Nanobody substitutions against thiamine biosynthesis protein S

A tyrosine near the end of a short helix stood out in the site on thiamine biosynthesis protein S from Gelidiales. Other tyrosines and an aspartate shared that helix, and a strand ran nearby. The binder was a nanobody of 121 residues, numbered sequentially like the target and not by an antibody scheme. All structures and binding changes came from computational prediction, with nothing measured in the lab.

Target sequence: MDFIYNTIILNGKPLNCSAETSLYDLLVYYQFDLNSIIIEYNQSIVSTDKLSNIILKSEDTIEVITIVGGG

Starting nanobody: QVQLQESGGGLEQPGGSLRLSCATSGVQGGININGWYRQAPGKQRELVATFIEGAPNHYADFVEGRFTISRDNAKNTVYLQMNGLRPEDTAVYYCHAYDLDVETGILTSYWGQGTQVTVSS

Predicted structure:
């Protein structure tokens, strides 16, 4: 356990990420369409233009809600 | 080990152009996301542009259509074409990659050493 990492919860699933991982990095890695989602970061809704400024910490929780139109 | 090597920085006049390059080596499992960040003296590093495999690219608002990110997958090289340069674009530009490190299981950022872009006033 010599690596420095954070464990965060994305849609109920734990993930390990390096220090200085932004919420932007995480969501883009999982290919979320940033124009089609609502993001709760630690139970607060955040706008997509702030994502790269949010640096993840251990125990952070992220809920991503996809806006679906029909279908 | 993953290594990123930037090139293409230099001195330009306002309205000029530069093309930055970032070659990636030592990749295991591929790189899905490449980006460019910049840091001016006394400021925090800020996102400029992101190349996303299989998705539309992203640009910071201050880019205002002046820069274009692209990637040549055959060369493992990402580019930033910078047009309409302004003095406020003066900064060190860093190449960035973000991917899962398959040996550690940790989503990991990789950074280059930076290339200086200077736009005269």
């Amino acid at each position: 356990m010599d690596f420095i990492y954070n464990t965060i919860i994305l849609n109920g699933k734990p993930l390990n990420c390096s220090a200085e991982t932004s919420l932007y990095d995480l969501l883009v890695y999982y290919q979320f369409d940033l124009n089609s989602i609502i993001i709760e970061y630690n139970q607060s809704i955040v706008s997509t233009d702030k994502l790269s400024n949010i640096i993840l910490k251990s125990e952070d929780t992220i809920e991503v809600i996809t806006i679906v139109g029909g279908g | 080990q993953v290594q990123l090597q930037e090139s293409g920085g230099g001195l330009e006049q306002p309205g000029g152009s530069l093309r930055l390059s970032c070659a990636t080596s030592g990749v295991q499992g591929g790189i899905n996301i490449n980006g460019w960040y910049r840091q001016a003296p006394g400021k925090q590093r800020e996102l400029v542009a992101t190349f996303i495999e299989g998705a539309p690219n992203h640009y910071a608002d201050f880019v205002e259509g002046r820069f274009t990110i692209s990637r040549d997958n055959a060369k493992n090289t990402v580019y930033l074409q910078m047009n309409g340069l302004r003095p406020e674009d003066t900064a060190v530009y860093y190449c960035h990659a973000y991917d899962l490190d398959v040996e550690t299981g940790i989503l990991t950022s990789y950074w280059g050493q930076g290339t200086q872009v200077t736009v005269s006033s």

In the starting model, the nanobody's CDR3 paired with the target strand at N16 and S18 and reached the tyrosine, target Y29. CDR1 and CDR2 lay against target Y24 and V28 on the helix. Every substitution was made in the nanobody, and each mutant was built on and compared with the best design so far, the current lead.

Carrying L100K and L107E in CDR3, the binder was predicted to bind far worse than the starting design. L107 had made backbone hydrogen bonds to target N16 and S18 while resting against C17, Y29 and Y30, and L100 had grazed Y29. The mutant could not be placed reliably, perhaps because charges suited this largely nonpolar patch poorly.

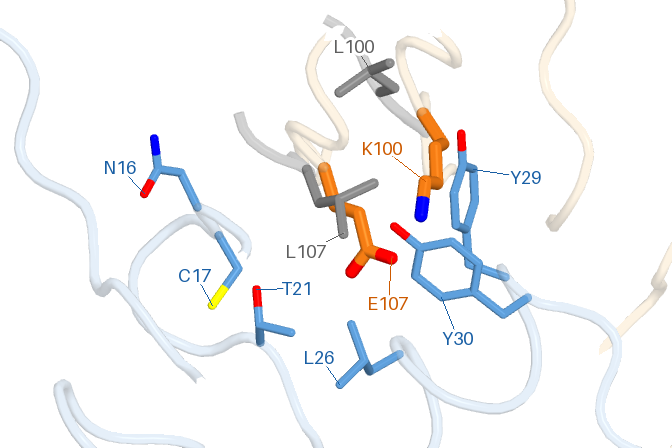
L100K and L107E overlaid on the earlier pose near target C17, Y29 and Y30, with old side chains gray, new ones orange and target residues blue. These views use one predicted model apiece and draw its polar contacts as dashes; only those that persist from model to model count as bonds in the text.

The predicted consequence of Y98P and T108V in CDR3 was strengthened binding. Proline gave up the tyrosine's hydrogen bond to target T21 but still touched D25 and Y29, while valine settled more firmly against S18. Binder H96 gained a hydrogen bond to target D25, and binder L100 now lay against Y29 and bonded to it through the backbone. A stiffer, better seated loop may explain the gain. This pair entered the current lead.

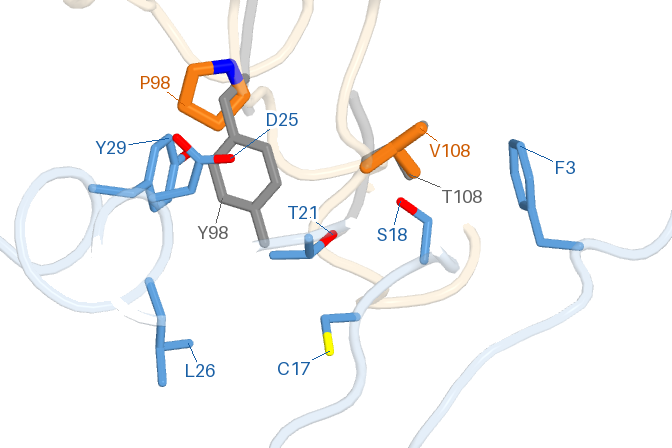
Y98P and T108V with target S18, T21, D25 and Y29.

Our calculations indicated that L107M and S109H in CDR3 strongly disfavored complex formation. Methionine kept the strand pairing and touched more of the target helix. Histidine kept a hydrogen bond to target T21 but lost the serine's bonds to S18 and D25, and binder H96 also let go of D25. The larger side chains may have crowded the loop.

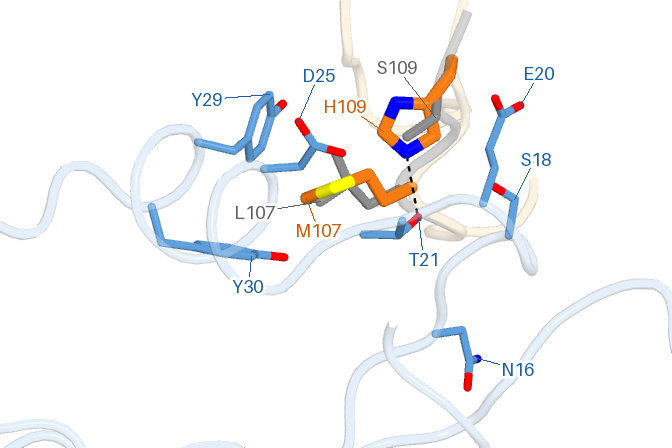
L107M and S109H with target S18, T21, D25 and Y29.

The modelled interaction between the target and the L100Y, L107S mutant suffered badly. Both leucines had leaned on target Y29, with L107 also reaching C17 and L26, and no dependable complex emerged without them. Serine would leave much of that space empty, while tyrosine would need extra room.

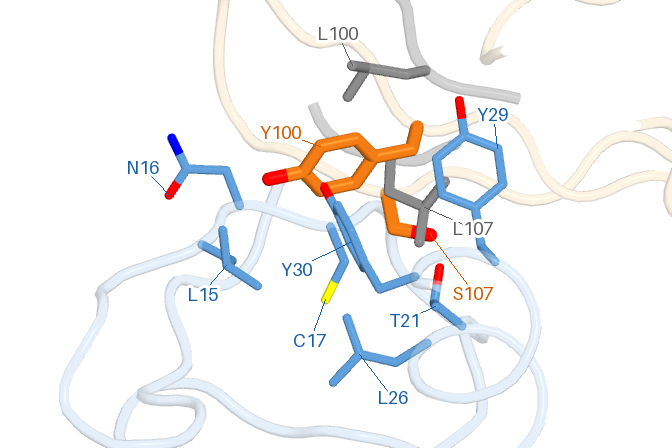
L100Y and L107S overlaid on the earlier pose near target C17, L26 and Y29.

With I33T in CDR1 and L107T in CDR3, the binder was expected to bind much worse than the current lead. I33 had covered target V28 and Y29, and L107 had sat between strand and helix. The mutant's position was uncertain, possibly because both threonines brought a hydroxyl to a hydrophobic contact.

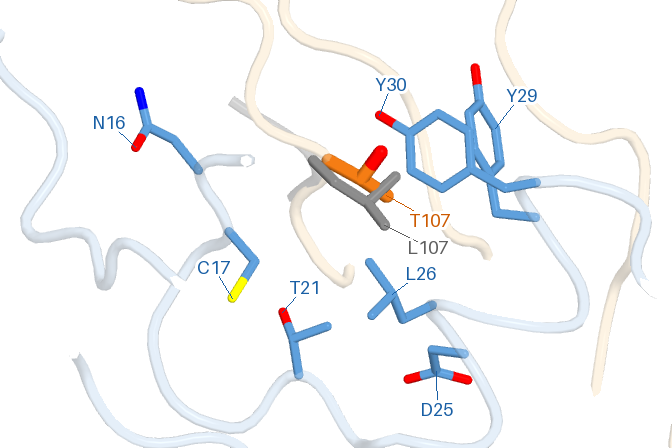
L107T overlaid on the earlier pose near target C17, L26 and Y29.

The computed consequence of L107S and S109A was greatly weakened binding. The pair removed the leucine's contact with target C17, L26 and Y29, along with the serine hydroxyl that had bonded to T21 and D25. No credible binding geometry remained, and the two effects could not be separated here.

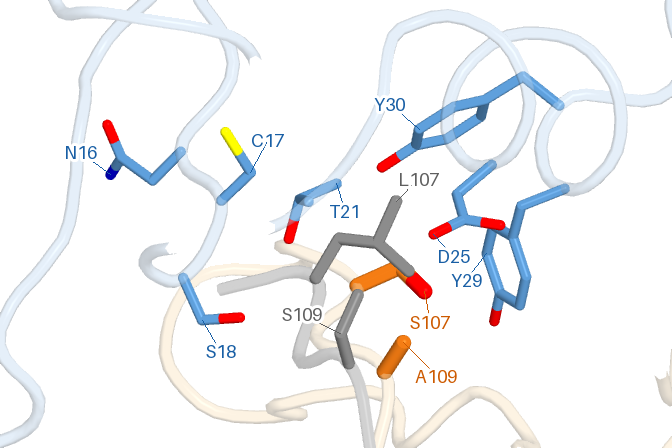
L107S and S109A overlaid on the earlier pose near target C17, T21 and D25.

The calculations suggested that H96L and Y110H in CDR3 disfavored complex formation. Leucine could not replace the histidine's hydrogen bond to target D25 and touched Y24 instead, while position 110 had no lasting contact before or after. The nanobody shifted, its I33 and I52 leaving target V28 and its H58 leaving Y24. The bond to D25 may have helped set its orientation.

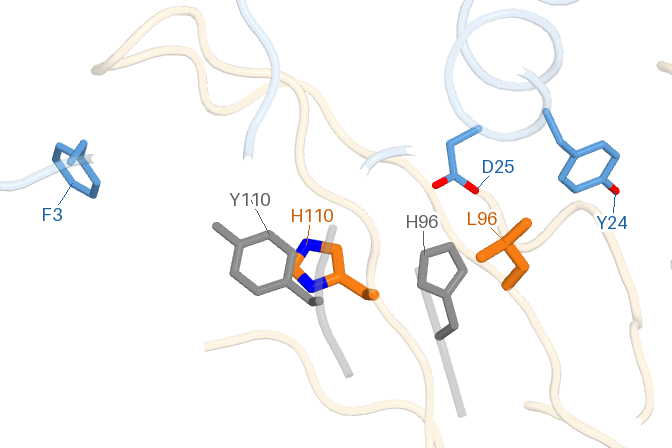
H96L and Y110H with target F3, Y24 and D25.

The predicted interaction with the target benefited from T50V in CDR2 and G105E in CDR3. Valine, shaped like threonine but nonpolar, stayed against target Y24 without the former hydrogen bond, so that bond appeared dispensable. Position 105 only brushed target N16 in either form. The contacts did not show which substitution helped, and both joined the current lead.

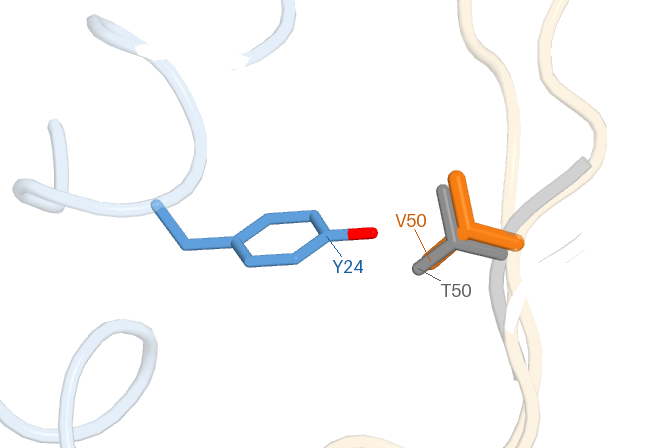
T50V with target Y24.

Carrying H96K and L100W, the binder was predicted to bind far worse than the current lead. H96 had hydrogen-bonded to target D25, and L100 had fitted against Y29. Although lysine could in principle pair with the aspartate, no trustworthy arrangement was found. Its length or the tryptophan's bulk may have interfered.

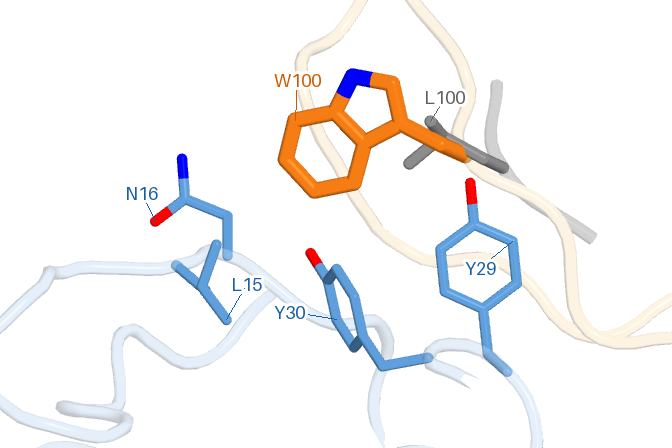
L100W with target N16, Y29 and Y30.

The modelled consequence of I52V in CDR2 and S109T in CDR3 was weakened binding. Valine still met target V28, and threonine kept the backbone bond to S18 while adding a hydrogen bond to T21. However, binder I106 and V108 lost contact with target S18, suggesting that the loop sat less well along the strand.

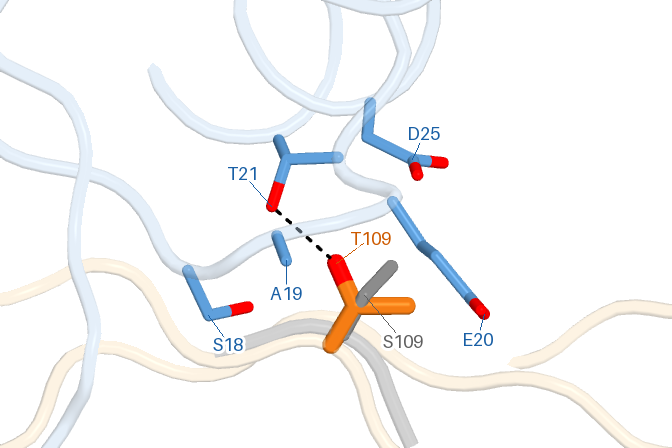
S109T with target S18, T21 and D25.

Our calculations indicated that L100F alone strongly disfavored complex formation. The leucine had rested on target Y29 and bonded to it through the backbone, whereas the mutant had no well-defined placement. Phenylalanine is also hydrophobic, so the position probably depended on leucine's size and shape, consistent with the earlier tyrosine and tryptophan mutants.

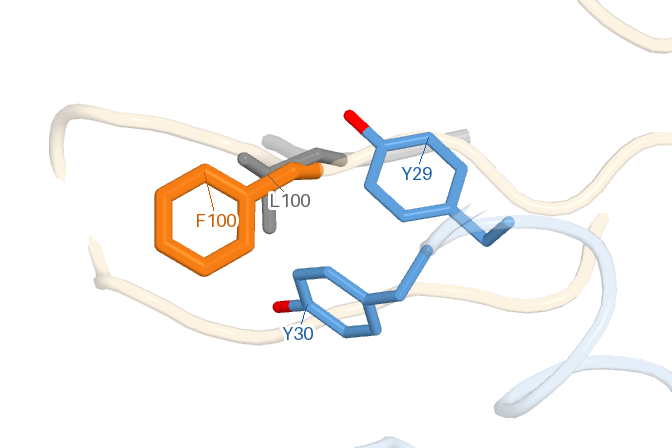
L100F with target Y29 and Y30.

The computed interaction between the target and the S109F mutant suffered. Phenylalanine kept the backbone bond to target S18 and lay against T21 and D25. Binder N32 gained a hydrogen bond to target Y29, but binder L100 lost its own, P98 left D25, and framework L47 left target S52. The ring seemed to make room for itself at the expense of other contacts.

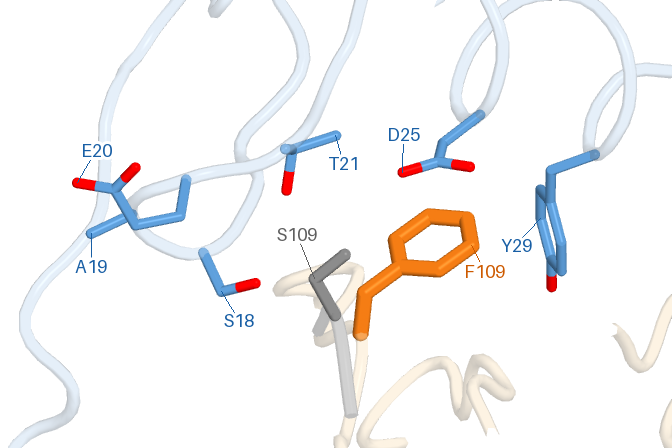
S109F with target S18, T21, D25 and Y29.

Bearing D101E and T104L in CDR3, the binder was expected to bind about as well as the current lead. Position 101 lost its contact with target F3, and position 104 traded a glancing touch on F3 for one on N16. Binder L47 and I106 also parted from target S52 and S18, respectively, with little apparent cost. The loop tip seemed tolerant, but the pair was not kept.

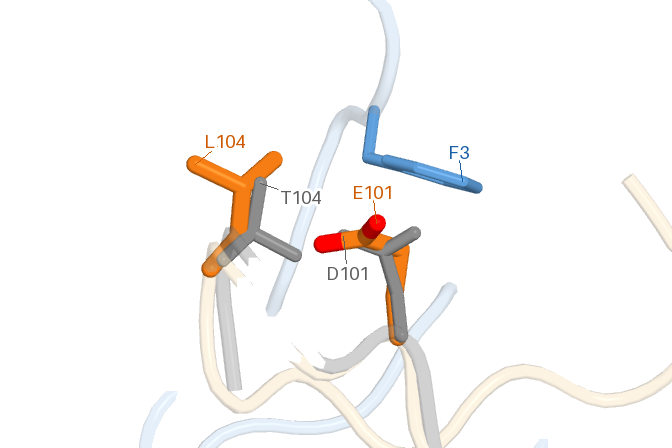
D101E and T104L with target F3.

The predicted consequence of L107W and V108T was sharply weakened binding. L107 had nestled among target C17, L26 and Y29, and V108 had touched F3 and S18. The mutant could not be positioned with any certainty. Tryptophan may have been too large for the recess, and threonine made the neighboring contact more polar.

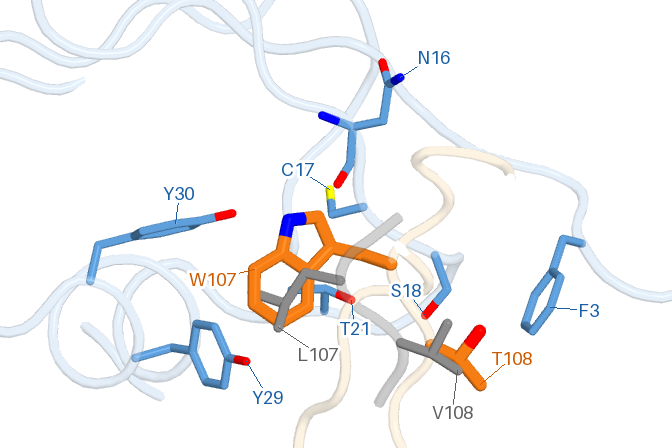
L107W and V108T overlaid on the earlier pose near target F3, C17, S18 and Y29.

The calculations showed that S109A alone favored complex formation. In the current lead, the serine had bonded only through its backbone, to target S18. Alanine kept that bond and fitted against T21, while binder H96 drew closer to target D25 and V108 left F3. A small side chain without a spare hydroxyl apparently suited this spot, which also pointed to L107S as the likelier cause of the earlier paired loss. S109A was carried forward.

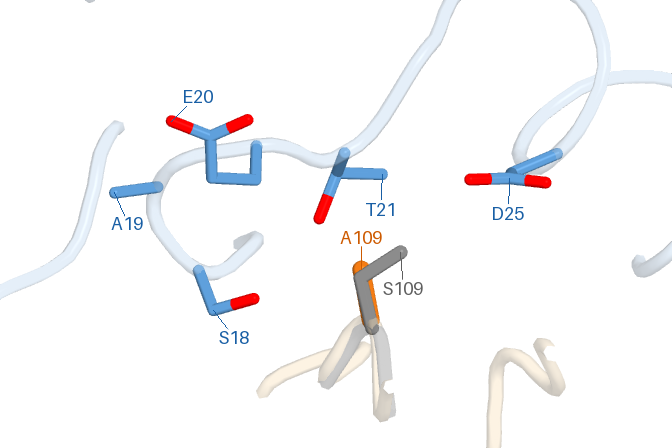
S109A with target S18, T21 and D25.

The modelled interaction with the target suffered heavily under D99N and L100A in CDR3. Position 99 only skimmed target Y29 before and after. Alanine still touched Y29, but the backbone hydrogen bond disappeared and the nanobody moved. A methyl group may have been too small to hold the loop there, though a part for D99N was not excluded.

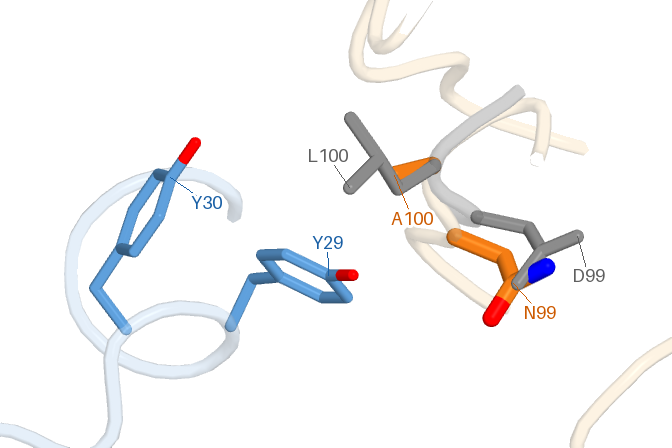
D99N and L100A with target Y29 and Y30.

Carrying I33V in CDR1 and H58N in CDR2, the binder was predicted to bind better than the current lead. Valine preserved the nonpolar contact with target V28, and asparagine formed a hydrogen bond to Y24, which histidine had only grazed. That bond was a plausible source of the gain, but neither substitution was tested alone. Both were retained.

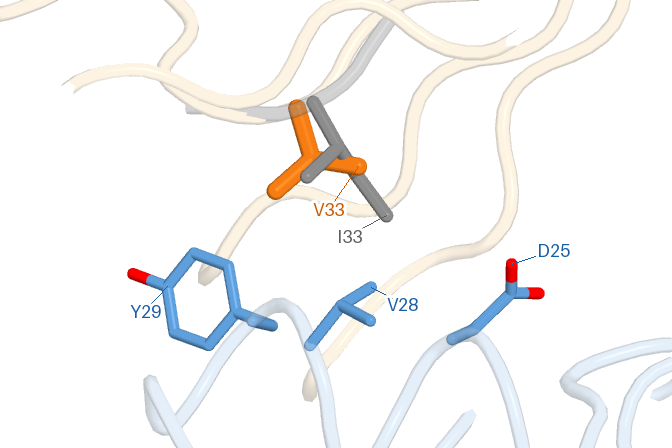
I33V with target D25, V28 and Y29.

The expected consequence of N58T and L107F was much weaker binding. Threonine lost the hydrogen bond to target Y24. Phenylalanine kept the strand pairing and spread onto target T21, D25 and Y30, while binder D99 gained a hydrogen bond to Y29 and L47 left target S52. As with methionine at 107, broader contact did not appear to mean a better fit.

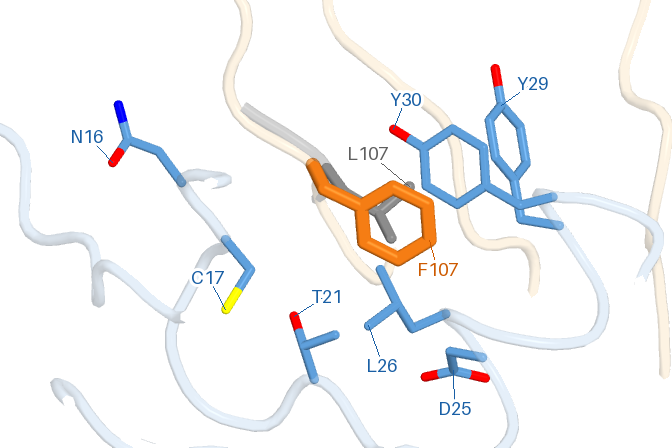
L107F with target C17, L26, Y29 and Y30.

Our calculations indicated that V50A and L107W strongly disfavored complex formation. Alanine offered less surface than valine had to target Y24, and tryptophan again put a large ring system where leucine had met C17, L26 and Y29. No reliable complex was obtained, and either change could have contributed.

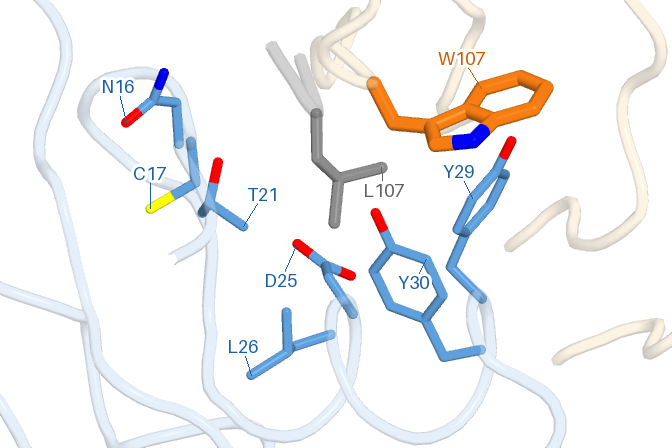
L107W overlaid on the earlier pose near target C17, L26 and Y29.

The best design overall carried I33V, T50V, H58N, Y98P, G105E, T108V and S109A. It was predicted to bind far better than the starting nanobody, with a confidently modelled interface.

Final nanobody: QVQLQESGGGLEQPGGSLRLSCATSGVQGGINVNGWYRQAPGKQRELVAVFIEGAPNNYADFVEGRFTISRDNAKNTVYLQMNGLRPEDTAVYYCHAPDLDVETEILVAYWGQGTQVTVSS

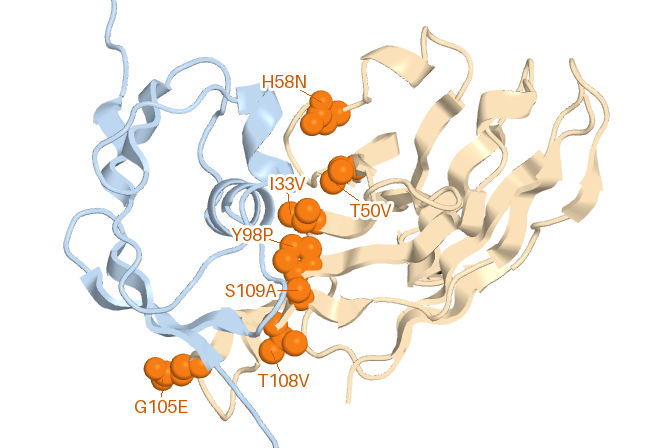
The whole final complex, with the target pale blue, the binder pale orange and side chains that differ from the start as orange spheres.

The predictions favored a CDR3 that paired with target N16 and S18 through the backbone of binder positions 107 and 109, flanked by nonpolar I106 and V108. They favored leucine at 107, against target C17, L26 and Y29, and at 100, against Y29. Every mutant that replaced either leucine was computed to bind far worse, whether the new residue was smaller, larger or charged, although only L100F was tested alone. Beside target T21, binder position 109 did best as alanine, and larger residues fared worse.

Along the target helix, the predictions favored histidine at binder 96 bonding to D25, with P98 alongside, compact hydrophobic residues at 33 and 52 against V28, and V50 and hydrogen-bonding N58 against Y24. These preferences rested on paired substitutions and were less certain. The framework completed the modelled interface, with binder R45 forming a salt bridge to target E20, and Y37 and L47 resting on target S52. The changes to avoid were aromatic rings at 100, 107 and 109, polar replacements for the leucines, and extra bulk that added contacts while disturbing the seating of CDR3.